# Fitting a Minibinder to a THUMP Domain-Containing Protein

A phenylalanine closes the chain of this target, a THUMP domain-containing protein from *Cohnella faecalis*, and lies at the edge of a largely hydrophobic site. Every structure and outcome here was computed, and none was measured.

Target sequence: MADEIKELGIEVRGIKYERGKIIFQAFGEAARLMRLRCADNVYRIIAEFEVGPHKSDLIQIEIGMKKLNWERLAFEYSRSREICVSASRRGKHAFSRFDMITTIENALARNGFTRAGKDTEGAMCIRADLDGTCCRISIKLTDAAFRFRGMIVLF

Starting binder, 86 residues: SKFERMKRKLRRDARRLERRLIRMRASLAQILMATIRLVARIIHEFGLPVDPVIRIRVRGGRYHVTITLTGPNGEVATARFAVPKN

Backbone model:
């Protein structure tokens, strides 16, 4: 009987350069061998949707986020249901990145999440990037053992 | 051809990357991220419609990296290197 030495493999496809960031798809079962630190700035994209420029358009962030399965995401990324939200904004908007953060925090609070400090262990770090009308929601990867797959962005 | 120039650039840059990763005792994450950044730069520089694939496999105490850029006409550019596992 031969002991099977499992071949550890990672595959990356679809590499694109986009405004100083790199977007790609990751595949493979070797993610458990990867350790991603907070300083690595690696995120998984979980949603994209349009947001208009007016304060009344902030609800479009909440609507776009309602389509996400936050129970599954909390199970995968933060069982404590703690969150840390950041945002960036580029373009002409009648609201600030802080209005975006508050909107996201309030929406998630209605789903049982609590705000935590930036470096709280186990918190799910969520980033919203609004470029013109395109809003992208992503989750920071800080434990790659199980979750380095899907659409990834490097900042 | 532009594709042949891209192919030569890929191979040259991959050799430089290999030396750097070995010298810094790079982790798997560092190897992967640096390789992705190299490929993205080359795609951006040349603007060719290629299908980029990076594969990393662990074998013989090394991380074996293969980069493949495939053009729409079946042209292929490949670079390979290996980095010792720490």
């Amino acid at each position: 009987m031969a002991d099977e030495i499992k071949e550890l493999g990672i595959e990356v496809r679809g590499i694109k350069y986009e405004r100083g960031k790199i977007i790609f798809q990751a595949f493979g079962e070797a993610a458990r061998l990867m350790r991603l630190r907070c300083a690595d700035n690696v995120y998984r994209i979980i949603a994209e949707f349009e947001v208009g420029p007016h304060k009344s358009d902030l609800i479009q962030i909440e609507i776009g986020m309602k389509k996400l399965n936050w129970e599954r995401l909390a199970f995968e990324y933060s069982r404590s249901r703690e969150i840390c939200v950041s945002a960036s904004r580029r373009g002409k908007h009648a609201f600030s990145r802080f209005d975006m953060i508050t909107t996201i925090e309030n929406a998630l609070a209605r789903n049982g999440f609590t705000r935590a400090g930036k470096d709280t262990e186990g918190a799910m770090c969520i980033r919203a990037d609004l470029d013109g009308t395109c809003c992208r929601i992503s989750i920071k990867l800080t434990d790659a053992a199980f979750r380095f797959r899907g659409m990834i962005v490097l900042f | 051809s532009k594709f042949e120039r891209m192919k030569r650039k890929l191979r040259r840059d991959a050799r430089r990357l290999e030396r750097r990763l070995i010298r810094m005792r790079a982790s798997l994450a560092q190897i992967l991220m640096a390789t992705i950044r190299l490929v993205a730069r080359i795609i951006h520089e040349f603007g060719l419609p290629v299908d980029p694939v990076i594969r990393i496999r662990v074998r013989g105490g090394r991380y074996h990296v293969t980069i493949t850029l495939t053009g729409p006409n079946g042209e292929v550019a490949t670079a390979r290197f290996a980095v010792p596992k720490n």

The binder's second helix lay across the site, while its first strand paired with the target strand bearing Ile10 and Val12. Each variant was compared with the incumbent, the best design so far. All mutations were in the binder.

## 1. Ile36 to Ala, Ile54 to Val

With these mutations, the binder was predicted to bind far less avidly. Helix residue Ile36 had rested on target Val12 and Phe24, and strand residue Ile54 on target Ile15. No reliable complex emerged, perhaps because shortening both side chains left too little hydrophobic surface to bury.

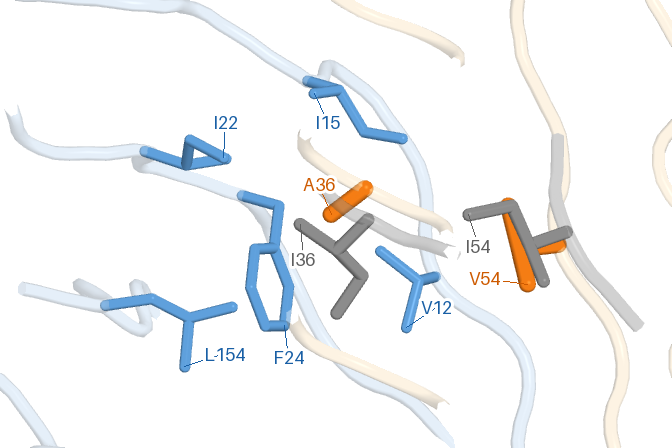
Ile36 to Ala and Ile54 to Val near target Val12, Ile15 and Phe24, with old side chains gray, new ones orange and target residues blue. Throughout, dashed lines are the polar contacts of just the one model drawn; the text counts only contacts that most of the models share.

## 2. Leu28 to Gln, Arg57 to Lys

Carrying this pair, the modelled complex appeared less stable than the incumbent's. Helix residue Leu28 had touched target Ile10, Leu33 and Met34; glutamine lost Met34, and its polar amide probably suited these oily neighbors poorly. Strand position 57 remained peripheral. Elsewhere, the binder lost contact with target Phe148 and its hydrogen bond to Phe155.

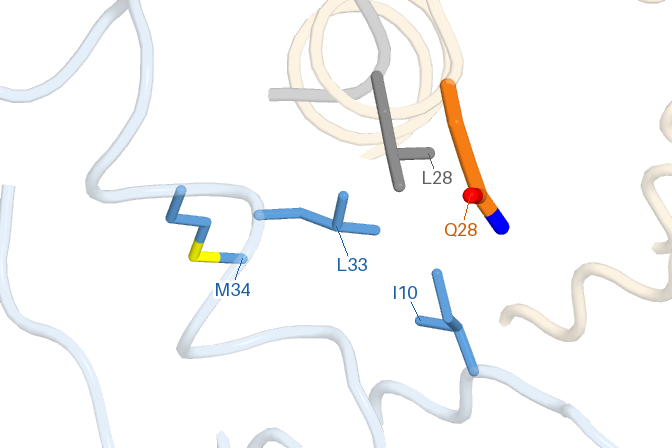
Leu28 to Gln beside target Ile10, Leu33 and Met34.

## 3. Ile54 to Leu, Val58 to Leu

All told, this variant was predicted to bind more strongly, and it became the incumbent. Leu54 kept the backbone hydrogen bond to target Val12 but packed against that residue in place of Ile15, which binder Ile36 now reached. Leu58, farther along the strand, only grazed the target. Hydrophobic packing may have improved, though neither mutation could be credited alone.

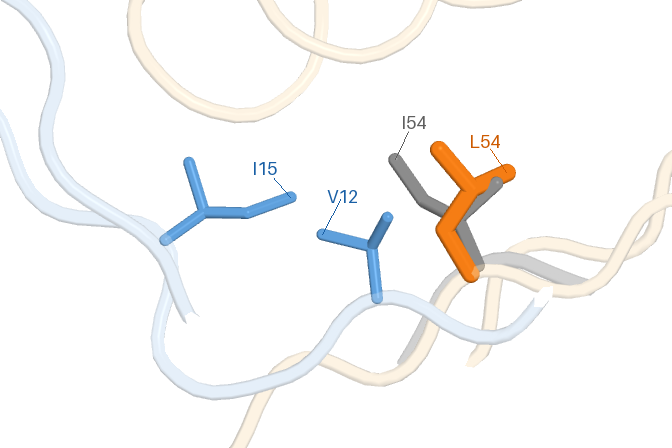
Ile54 to Leu with target Val12 and Ile15.

## 4. Leu28 to Pro, Ile36 to Phe

The computed verdict on this variant was strongly detrimental. Leu28 had covered target Leu8, Ile10, Leu33 and Met34, and Ile36 had nestled among Val12, Ile15 and Phe24. No dependable pose remained. Proline can distort a helix, and phenylalanine may have crowded the pocket.

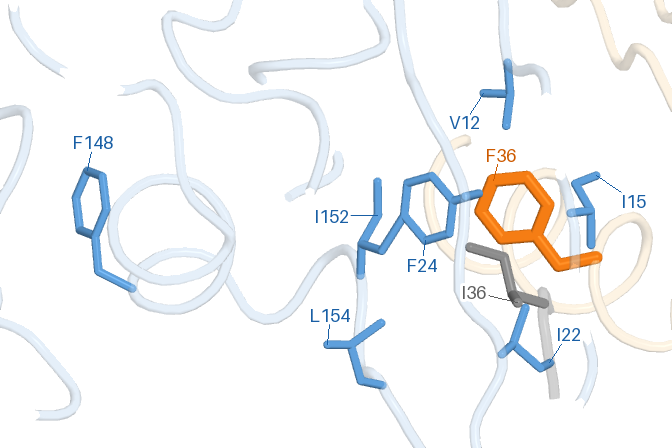
Ile36 to Phe among target Val12, Ile15, Phe24 and Leu154.

## 5. Leu28 to Gln, Ala29 to Glu

These mutations left the binder's predicted hold much looser. Gln28 retained only target Ile10, while neighboring position 29 traded target Met34 for Leu33. The hydrogen bond to target Phe155 also disappeared. An amide and a carboxylate were probably costly to strip of water against this nonpolar patch.

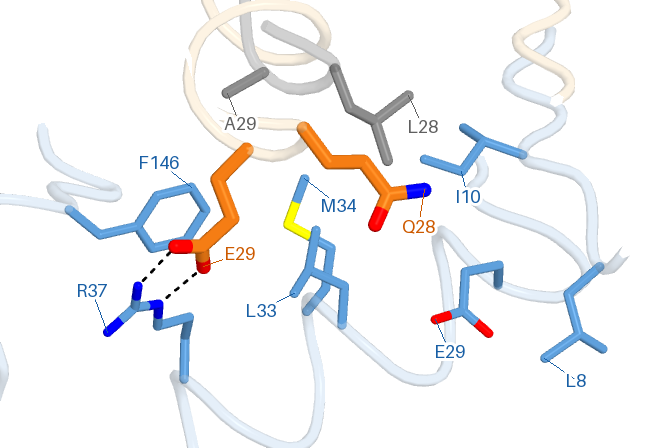
Leu28 to Gln and Ala29 to Glu near target Ile10, Leu33 and Met34.

## 6. Leu54 to Tyr, Arg59 to Ala

This variant marked a steep predicted regression from the incumbent. Leu54 had packed against target Val12 and hydrogen-bonded to its backbone, whereas Arg59 had merely brushed target Glu7. The complex could no longer be placed with confidence. A bulky ring where the strands met was a plausible, unproven cause.

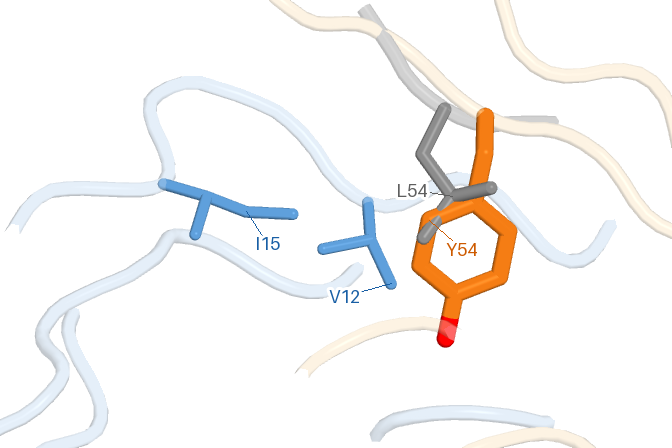
Leu54 to Tyr beside target Val12 and Ile15.

## 7. Arg37 to Ile, Leu54 to Ile

With these substitutions, the binder was expected to bind much less avidly. Helix residue Arg37 had touched target Ile22 and Leu154 and hydrogen-bonded to the Phe155 backbone. Isoleucine, whose side chain donates no hydrogen bond, kept only Ile22. Position 54 returned to packing on target Ile15, and binder Leu28 slipped off Ile10 and Met34.

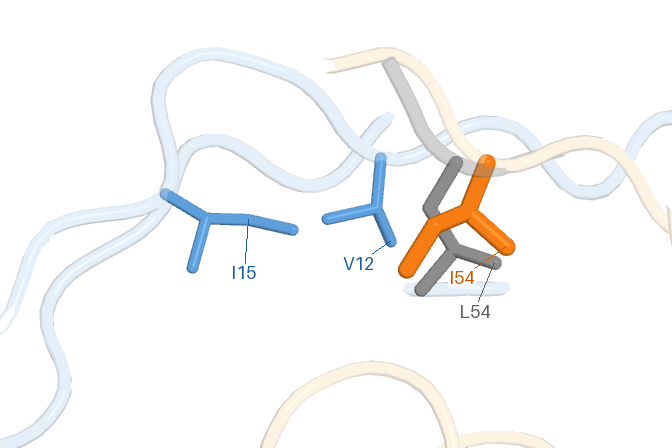
Leu54 to Ile beside target Val12 and Ile15.

## 8. Leu32 to Arg, Lys85 to His

Bearing these mutations, the computed complex appeared far less stable, and its geometry was uncertain. Helix residue Leu32 had sat against target Ile10, Met34 and Phe148, where a buried charge would probably be unwelcome. Lys85, in a loop, had scarcely reached target Leu33.

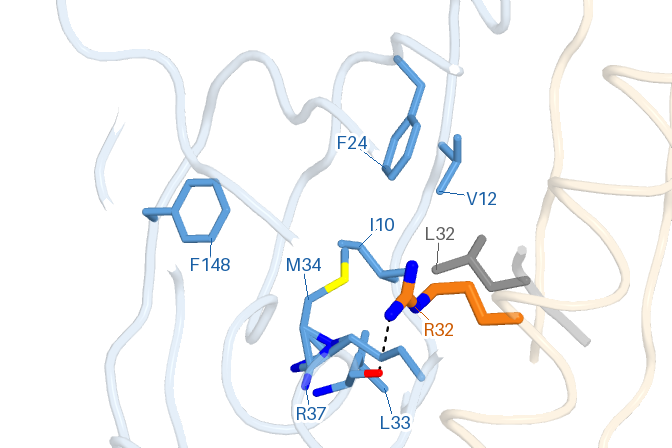
Leu32 to Arg near target Ile10, Met34 and Phe148.

## 9. Leu32 to Val, Met33 to Ile

On balance, this variant bound more strongly in the prediction and replaced the incumbent. Val32 kept target Met34 and Phe148 but released Ile10. Its helix neighbor Ile33 kept target Asp40 and Val42, while contact with Leu154 passed to binder Ile36. The more compact side chains may together have seated the helix better, although the contacts alone did not explain the gain.

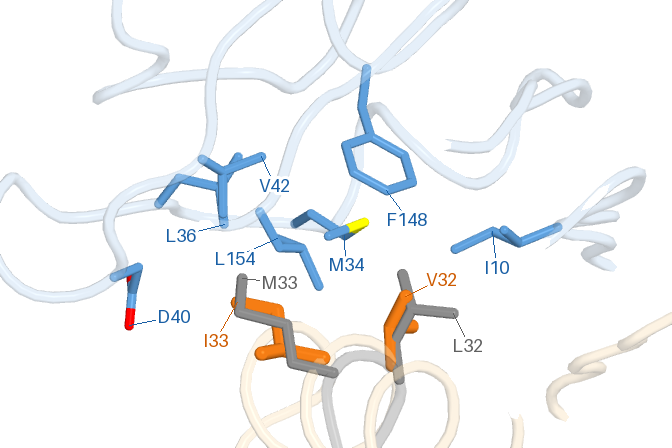
Leu32 to Val and Met33 to Ile near target Met34, Asp40, Val42 and Phe148.

## 10. Arg37 to Glu, His44 to Phe

The prediction judged this pair severely detrimental. Glu37 still touched target Ile22 but lost Leu154 and the hydrogen bond to Phe155, consistent with replacing a donor by an acceptor. Phe44, later in the helix, met target Tyr17 as histidine had. Binder Val32 also came away from target Met34 and Phe148.

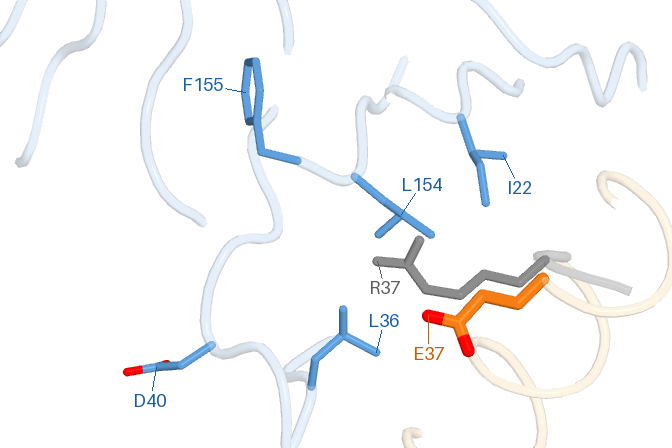
Arg37 to Glu near target Ile22, Leu154 and Phe155.

## 11. Val32 to Leu, Arg55 to Asn

These changes loosened the binder's modelled grip relative to the incumbent. Leu32 touched target Met34 and Phe148 just as valine had, but binder Ile36 lost Leu154. On the strand, neutral Asn55 gave up arginine's salt bridge with target Glu11, along with its proximity to the like-charged Arg13. The lost attraction may have outweighed any relief from repulsion.

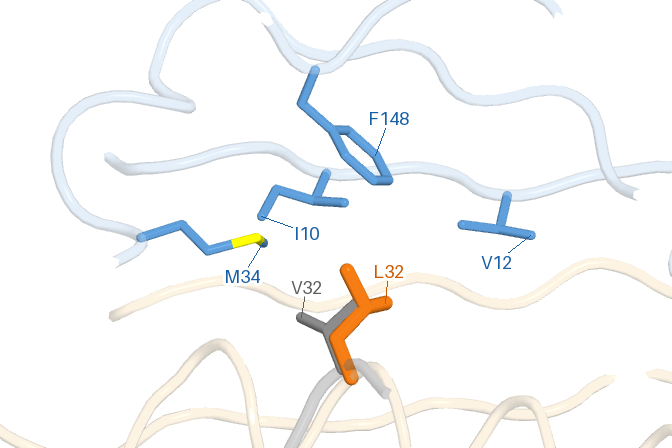
Val32 to Leu near target Met34 and Phe148.

## 12. Ile33 to Asn, Leu58 to Phe

This variant represented a large step backward in predicted binding. Ile33 had packed on target Asp40 and Val42; polar asparagine only skimmed Asp40 and Leu154. In the incumbent, Leu58 now packed on target Leu8 and hydrogen-bonded to its backbone. Phenylalanine did neither, suggesting that this end of the strand had peeled away.

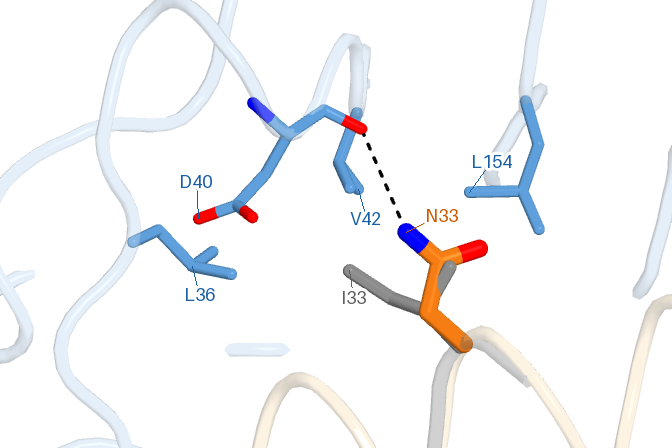
Ile33 to Asn near target Asp40, Val42 and Leu154.

## 13. Ile33 to Tyr, Ile36 to Pro

So altered, the binder was predicted to bind far less avidly, with no trustworthy pose. Tyrosine may have been too large for the space beside target Asp40 and Val42. Proline could have kinked the helix where Ile36 had gathered target Val12, Ile15, Phe24 and Leu154.

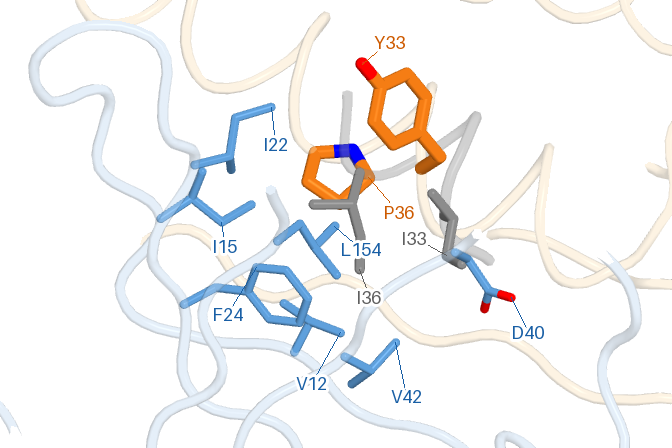
Ile33 to Tyr and Ile36 to Pro near target Val12, Phe24, Val42 and Leu154.

## 14. His44 to Trp, Pro52 to Trp

With both tryptophans, the modelled complex looked much less stable than the incumbent's. His44 had leaned on target Tyr17, and strand residue Pro52 had lain against the target loop at Gly14 and Ile15. No clear binding arrangement survived, possibly because one or both rings lacked room.

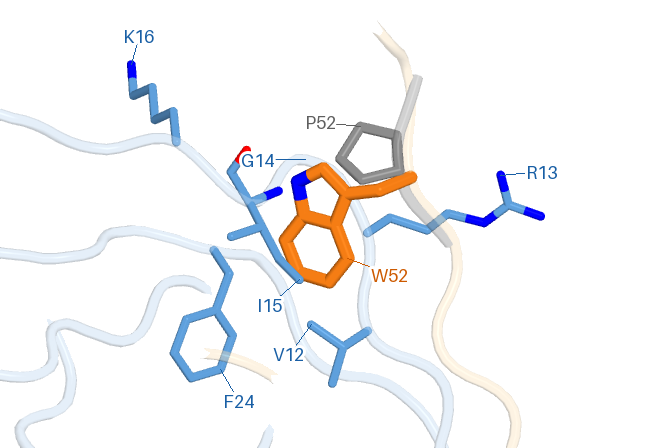
Pro52 to Trp, laid onto the earlier design's pose, near target Gly14 and Ile15.

## 15. Arg55 to Met, Ile56 to Val

Overall, this variant was computed to bind far more weakly. Met55 still touched target Glu11 but could form no salt bridge, while Val56 preserved the backbone hydrogen bond to target Ile10. Helix contacts with target Leu33, Asp40 and Phe148 also lapsed, so the damage seemed to extend beyond the charge pair.

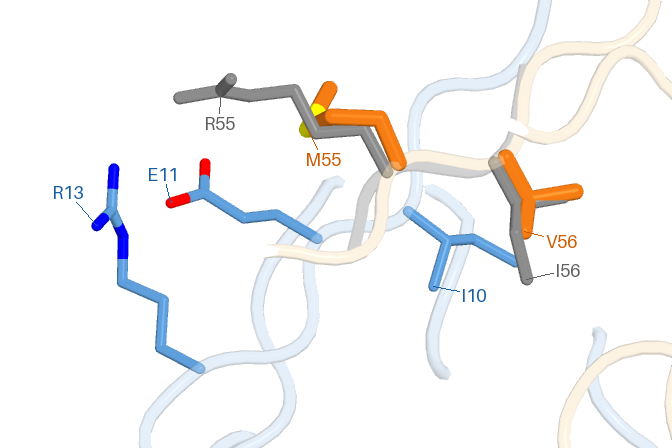
Arg55 to Met and Ile56 to Val opposite target Ile10, Glu11 and Arg13.

## What the predictions favored

The best design was variant 9, carrying Leu32 to Val, Met33 to Ile, Ile54 to Leu and Val58 to Leu. Its interface was confidently modelled, and its predicted binding far exceeded that of the starting design.

Final binder: SKFERMKRKLRRDARRLERRLIRMRASLAQIVIATIRLVARIIHEFGLPVDPVLRIRLRGGRYHVTITLTGPNGEVATARFAVPKN

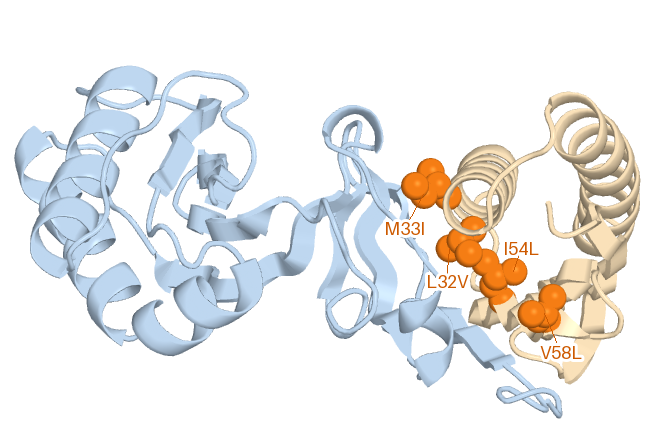
The final complex, with the target pale blue, the binder pale orange and side chains differing from the start as orange spheres.

Because mutations came in pairs, each positional preference remained an inference. On the binder's helix, the predictions favored aliphatic side chains: Leu28 and Val32 around target Met34, Ile33 against Val42, and Ile36 among Val12, Ile15, Phe24 and Leu154. On its strand, they favored Leu54, Ile56 and Leu58, whose backbones paired with target Val12, Ile10 and Leu8. Binder Arg37 supplied a hydrogen bond to the target's Phe155 backbone, and Arg55 a positive charge for Glu11.

The predictions argued against replacing either arginine, placing polar or charged groups at binder positions 28, 29, 32 or 33, shrinking Ile36 to alanine, introducing proline into the helix, or crowding the interface with large aromatic rings.